A tryptophan flanked in the binding site by two methionines was the landmark of this target, a DUF6314 domain-containing protein from Rhodovibrio. The site lay mostly on β-strands and also included several arginines. The binder was a 63-residue minibinder. Nothing described here was measured: every structure and every effect on binding was computed.

Target sequence: MPVYDLCAFFVGRWAIVREIEDRRAGVRHVMRGSGTFALPSGDPAGLLYDETVTWRPAGQEMTGTRRYRIANLAGARAEVLFDDGRPFHALDLSAGTCAVHHDCPPDVYDGLYRVLDTDRFTVRWAVTGPRKDSVLMTTFKREP

Starting binder sequence: MDFDEASRLLSEKHEVKKVGENTVKYRYYGDNVILAIKNSVEPKGYIWVRPAEEFEAFLEYLK

Here is the predicted structure of the unmutated complex.
Amino acid sequence: MPVYDLCAFFVGRWAIVREIEDRRAGVRHVMRGSGTFALPSGDPAGLLYDETVTWRPAGQEMTGTRRYRIANLAGARAEVLFDDGRPFHALDLSAGTCAVHHDCPPDVYDGLYRVLDTDRFTVRWAVTGPRKDSVLMTTFKREP
Amino acid sequence: MDFDEASRLLSEKHEVKKVGENTVKYRYYGDNVILAIKNSVEPKGYIWVRPAEEFEAFLEYLK
């Protein structure tokens, strides 16, 4: 589904499920939690994305937190940044999908955004490198 | 614990330990350990919080 207003689409709270296939170790992980896109201090040019998940490696629960910044919002387009402002990737959802790329030498991150409807989108990452061969599939479902 | 608090606590004071192929940046804080993991199995950009009493067992798991 095309998105022409990223701010209006993203703003709010999302339930997330992230499935991780670690192909080098031959194991799968599941993370569950929530992510929130919010306008910090009412700035219409940027969003702050805060995620909280649980992960049970070896049956022991950990709680994790992560932040991205969504900057230079203009209609269907934006830049996704790490919490410290370093560039992560560009984003354009005007076609309802967006292939994205991030080099983190020696590793490569290839991503795909897919908007399913007004209340659901997915992000798939393929991570490859000398010590990495994994796929991460995250499903976002809007919470009421 | 939110991202701002976790990030501040870990950047303020931490230790670093190699565990197998992983590099673990951590801090004991109250009854918990705050940690970040650099490796092929860790999703990028997370700061984790777990009970301190379970930390040694977790490090064995990472080996």

In the starting model, binder I47 and V49, on the fourth strand, formed backbone hydrogen bonds with target T65 and T63. Between them, binder W48 lay against the target's tryptophan, W55, and nearby M31, V53 and M62. On the binder's helices, F3 and D4 met the region around target R67, while F58 and Y61 met the loop around target P57.

Each design was built on the best one so far, called the reference, and compared with it. All replacements were in the binder.

## Design 1: E21Y/S40L

E21Y/S40L, when placed in the starting binder, shifted predicted binding very unfavorably. Binder E21 had formed a salt bridge with target R131, while S40, also in a loop, had only grazed target K132. The variant could not be placed reliably on the target. Two bulkier loop residues may have been hard to accommodate, but neither could be blamed alone.

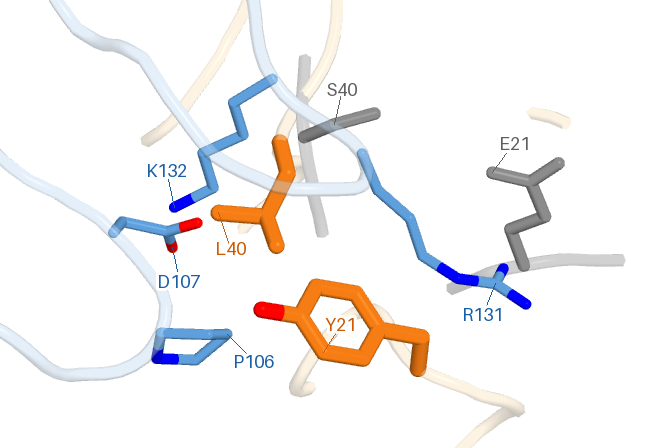
E21Y/S40L laid onto the earlier pose near target R131 and K132, with old side chains gray, new ones orange and target residues blue. These views use one predicted model apiece and draw its polar contacts as dashes; only those that persist from model to model count as bonds in the text.

## Design 2: Y46I/R50I

The computed effect of Y46I/R50I was favorable for binding. Binder Y46, just before the fourth strand, had hydrogen-bonded to target R18, E51 and R66, whereas I46 simply rested against target G64 and R66. Binder I50 gave up arginine's hydrogen bond to target Q60 but stayed against M62. Elsewhere, binder L35 reached target M62, binder V41 reached target I20 and H29, and binder E21 left target R131.

Added nonpolar packing may have outweighed the lost hydrogen bonds, which often contribute little where water competes for them. Both replacements entered the new reference.

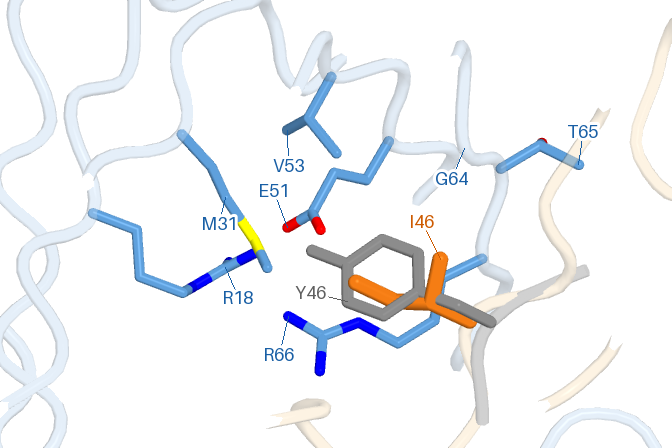
Y46I beside target R18, E51, G64 and R66.

## Design 3: I47Q/A57T

Incorporating I47Q/A57T was predicted to reduce affinity. Binder Q47 kept the backbone hydrogen bond to target T65, and position 57, on the second helix, remained marginal to the interface. Binder L35 and V41 lost their contacts with target M62 and I20, respectively, and binder E21 switched from target R24 to R131. Glutamine favors strands less than β-branched isoleucine does, which may have mattered, although A57T could also have contributed. Neither was kept.

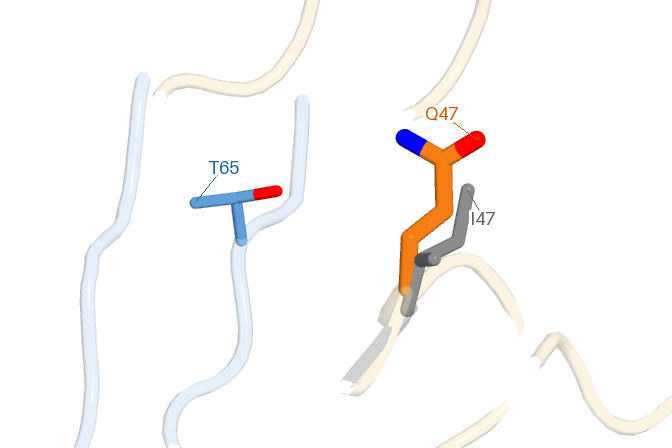
I47Q beside target T65.

## Design 4: F3S/P43W

F3S/P43W weakened modelled binding. On the binder's first helix, F3 had covered target T65, R66, R67 and D83, but serine reached only T65. Binder P43 had rested on target L136, whereas tryptophan merely brushed target I20 and R66. The pair apparently removed useful packing and added bulk that found no snug place. The reference stood.

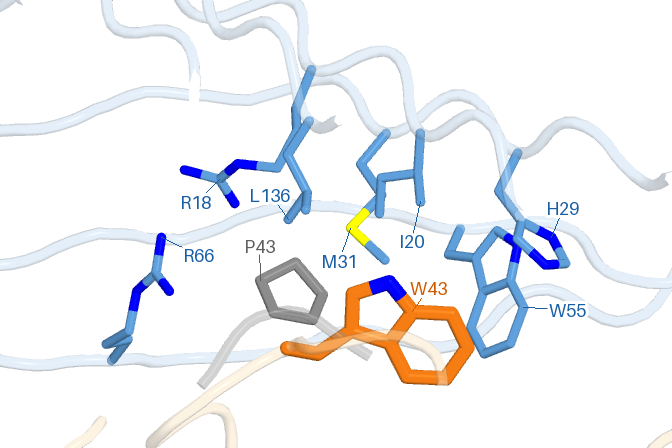
P43W near target I20, R66 and L136.

## Design 5: W48F/E54D

With W48F/E54D engineered into the binder, the target was predicted to find it an essentially unchanged partner. Binder F48 still met target M31, W55, M62 and G64, though no longer V53 or T63. On the binder's second helix, D54 lay against target Q60 as glutamate had. A smaller aromatic ring seemed able to do much of tryptophan's work, but the pair was not adopted.

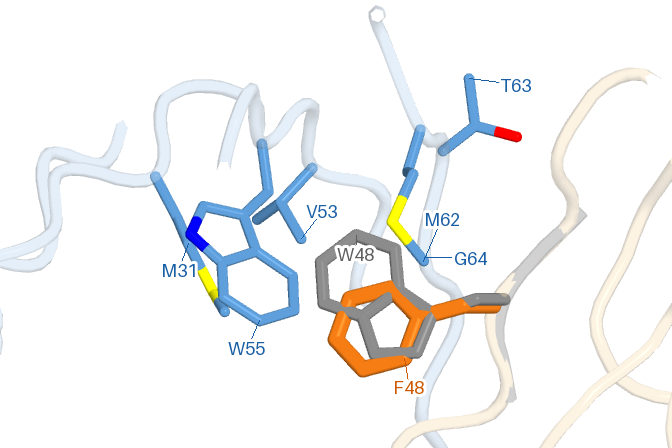
W48F among target M31, V53, W55 and M62.

## Design 6: I37Y/I47V

Against the target, the I37Y/I47V form was computed to perform on a par with the reference. Tyrosine at position 37, on the binder's third strand, skimmed target W55 just as isoleucine had. Binder V47 preserved the backbone bond to target T65, consistent with one β-branched residue substituting for another in a strand. The reference was retained.

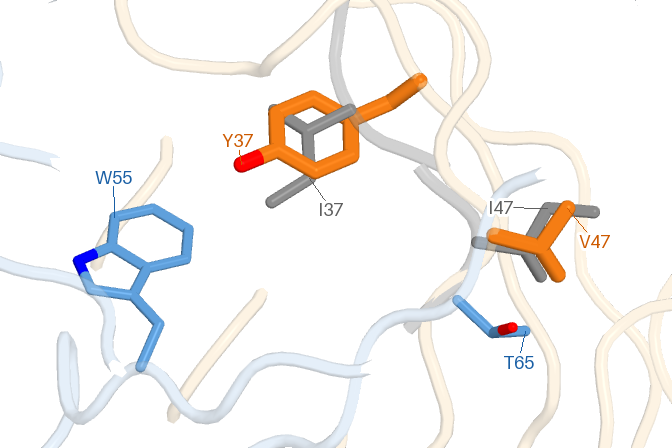
I37Y/I47V with target W55 and T65.

## Design 7: D2S/P43Q

D2S/P43Q, when placed in the reference, left predicted binding about where it was. Binder position 2 hardly engaged target T65 in either form. Binder Q43 lost proline's contact with target L136 and only grazed M31 and W55. Binder V41 exchanged target I20, D22 and H29 for Y109, and binder Y61 gained target W55. Gains and losses may have cancelled, and neither replacement was carried forward.

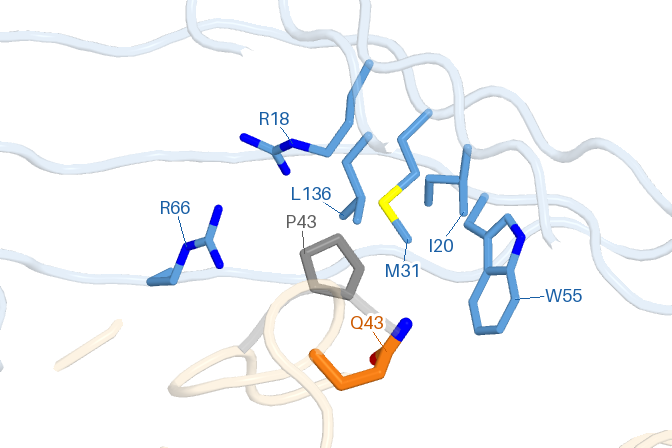
P43Q near target M31, W55 and L136.

## Design 8: F3K/V49Y

For F3K/V49Y, the predicted effect on binding was strongly unfavorable. No dependable complex emerged, so only the old contacts offered clues. Lysine put a positive charge where binder F3 had lain against target R66 and R67. Tyrosine added a large ring where binder V49 had paired with the backbone of target T63. Repulsion, crowding or both could have been responsible, and the pair was dropped.

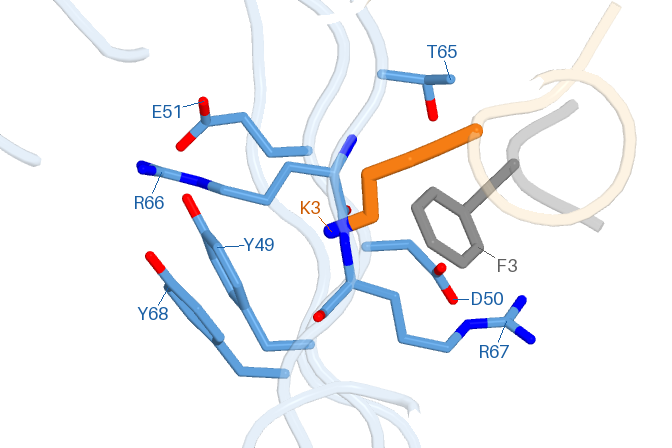
F3K laid onto the earlier pose near target T65, R66 and R67.

## Design 9: I46G/I47K

Incorporating I46G/I47K was expected to reduce affinity severely. Binder I46 had contacted target G64 and R66, and I47 had paired with target T65; the variant's position on the target was uncertain. Glycine removes a side chain and loosens the backbone, while lysine adds positive charge, here near an arginine-rich surface. Together they may have undermined the strand pairing. Both isoleucines stayed.

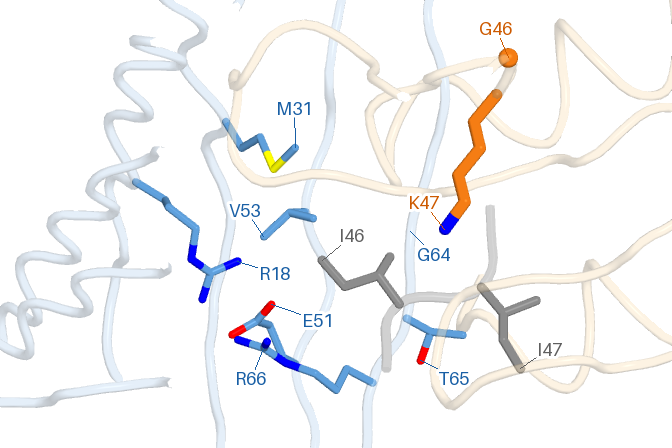
I46G/I47K laid onto the earlier pose beside target G64, T65 and R66.

## Design 10: W48G/P51N

W48G/P51N greatly weakened predicted binding and was discarded. Binder W48 had spanned the hydrophobic patch around target W55, whereas P51 had scarcely reached target E61. The variant gave no trustworthy bound structure. Losing the aromatic ring was the likelier cause, although this design did not separate the two replacements.

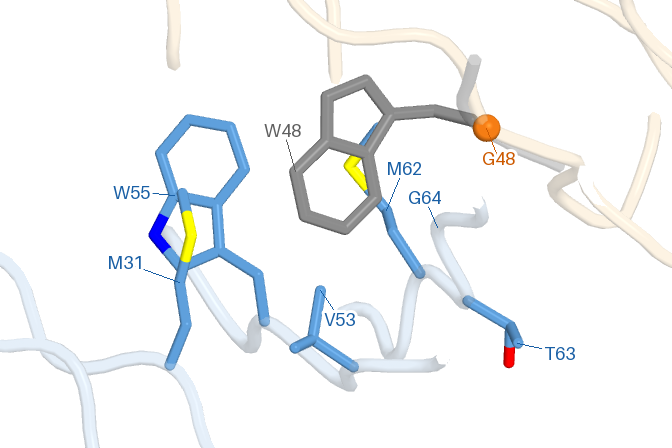
W48G laid onto the earlier pose among target M31, V53, W55 and M62.

## Design 11: I37L/E54D

With I37L/E54D built in, the binder was predicted to be a tighter partner for the target. Binder L37 settled against target W55, which isoleucine had only skimmed, and binder D54 kept the contact with target Q60.

Leucine branches farther from the backbone than isoleucine, which may have helped it reach the ring. The new contact pointed to I37L, as did the neutral result when E54D accompanied W48F, but neither replacement was tested alone. Both passed into the new reference.

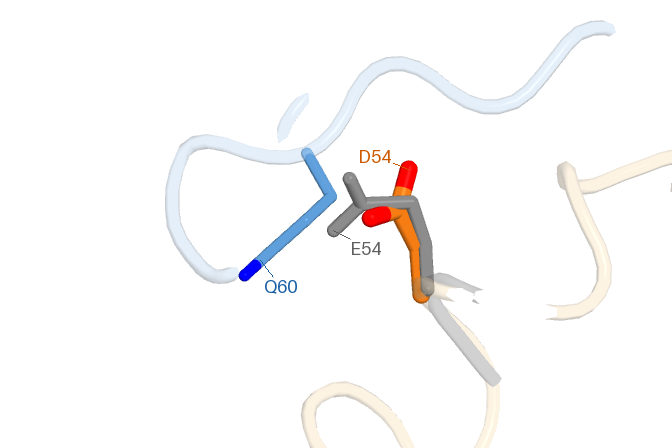
E54D beside target Q60.

## Design 12: W48E

The W48E form performed far worse than the reference in the predictions. Binder W48 had contacted target M31, V53, W55 and the stretch from M62 to G64, and with glutamate no reliable binding arrangement was found. This single replacement isolated the importance of position 48. A carboxylate is costly to strip of water, and this largely nonpolar patch probably offered little in return. W48 was retained.

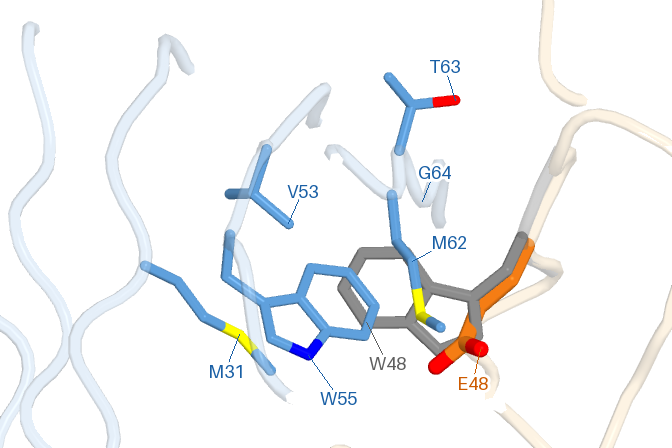
W48E among target M31, V53, W55 and M62.

## Design 13: E42T

E42T, when placed in the reference, shifted computed binding sharply for the worse. Binder E42, in a loop, had made only glancing contact with target L136, and the variant could not be positioned with confidence. The contacts did not explain so large a loss, though β-branched threonine might have altered the loop's shape. Glutamate stayed.

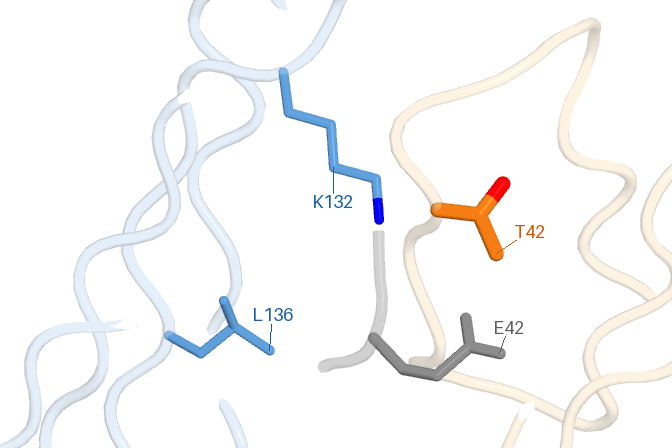
E42T laid onto the earlier pose near target K132 and L136.

## Design 14: P43L/Y61F

The modelled effect of P43L/Y61F was highly unfavorable for binding. Binder P43 had lain against target L136, and binder Y61 against target P57 and A58. With no credible complex for the variant, the cause remained open. Leucine may have crowded or reshaped the loop, or the tyrosine hydroxyl may have mattered in a way the contacts did not reveal. The reference was unchanged.

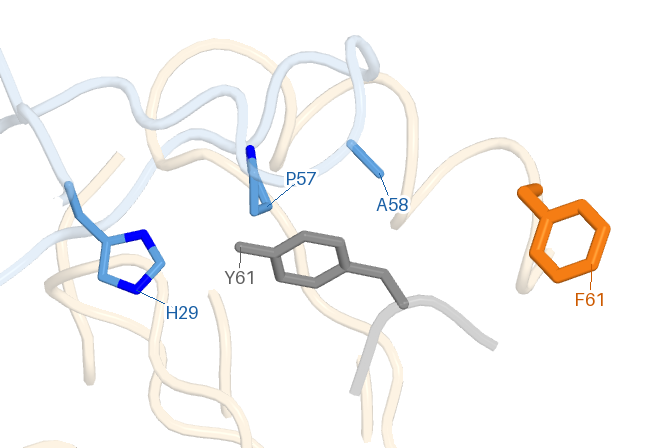
Y61F laid onto the earlier pose near target H29, P57 and A58.

## Design 15: E21D

Incorporating E21D was not predicted to alter affinity appreciably. Binder D21 formed a salt bridge with target R24, as E21 did in the reference. The loop apparently accommodated a shorter side chain of the same charge. The replacement was not kept.

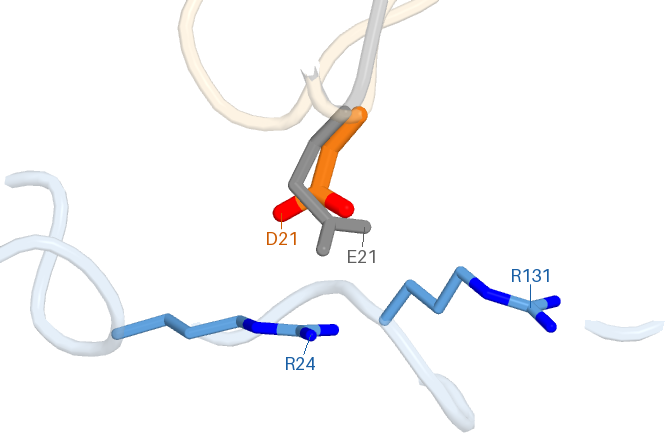
E21D near target R24 and R131.

## Design 16: P43S

P43S improved predicted binding. Serine lost proline's packing against target L136 and only brushed W55, but its neighbors gained contacts. Binder N39 formed a backbone hydrogen bond to target K132, and binder V41 left target D22 while gaining V127 and K132.

Exchanging rigid proline for a small residue may have let the loop settle more favorably. Removing proline did not seem sufficient in itself, since designs with the larger tryptophan, glutamine or leucine had brought no gain, although each carried a second replacement. This design became the reference.

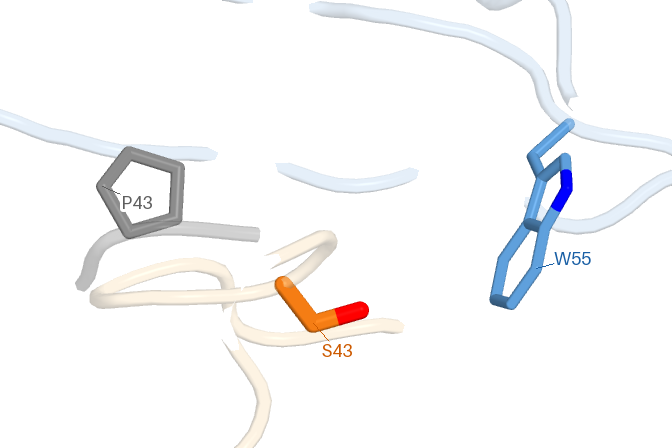
P43S near target W55, with the old binder laid onto the new pose.

## Design 17: E21K/N39D

With E21K/N39D introduced, the target was expected to find the binder much the same partner. Binder K21 formed a salt bridge with target D22 in place of glutamate's bridge to R24. Binder D39 lost the backbone hydrogen bond to target K132 and barely reached that residue. Having both charges nearby on the target may have made the reversal at position 21 tolerable. Neither replacement was adopted.

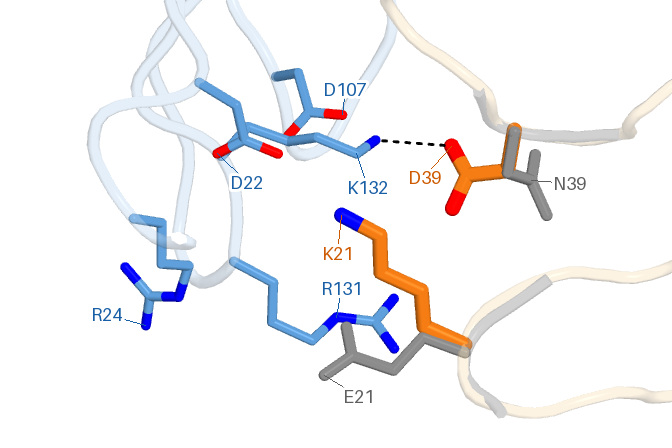
E21K/N39D near target D22, R24 and K132.

## What the predictions favored

The best binder overall was design 16, which carried I37L/P43S/Y46I/R50I/E54D. Its predicted binding was far better than that of the starting binder, and its interface was modelled with confidence.

Final binder sequence: MDFDEASRLLSEKHEVKKVGENTVKYRYYGDNVILALKNSVESKGIIWVIPAEDFEAFLEYLK

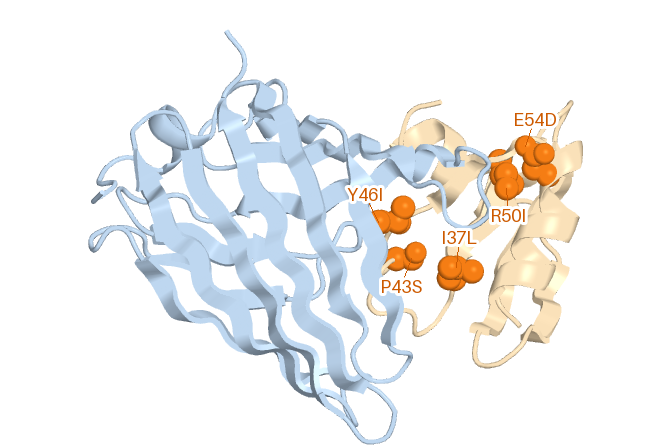
The whole final complex, with the target pale blue, the binder pale orange and side chains that differ from the start shown as orange spheres.

The predictions favored a binder strand paired through positions 47 and 49 with target T65 and T63, presenting an aromatic ring at position 48 to target M31, W55 and M62. Tryptophan served there, and phenylalanine appeared tolerable. Nonpolar β-branched residues suited binder positions 46, 47, 49 and 50, while binder L35, L37 and F58 extended the packing around target W55 and M62.

On the flanks, the favored binder kept aromatic F3 and acidic D4 against target R67, and Y61 against target P57 and A58. Its loop did best with a small serine at position 43 and with E42 retained, even though that glutamate ended up near the like charge of target D22. Binder position 21 appeared to accept either charge.

The clearest things to avoid were glutamate at binder position 48 and threonine at 42, each very damaging on its own in the predictions. With less certainty, because the replacements came in pairs, the results also argued against glycine at 46 or 48, long polar side chains at 47, loss of the ring at 3, and bulkier hydrophobic or aromatic residues at 21, 40, 43 or 49.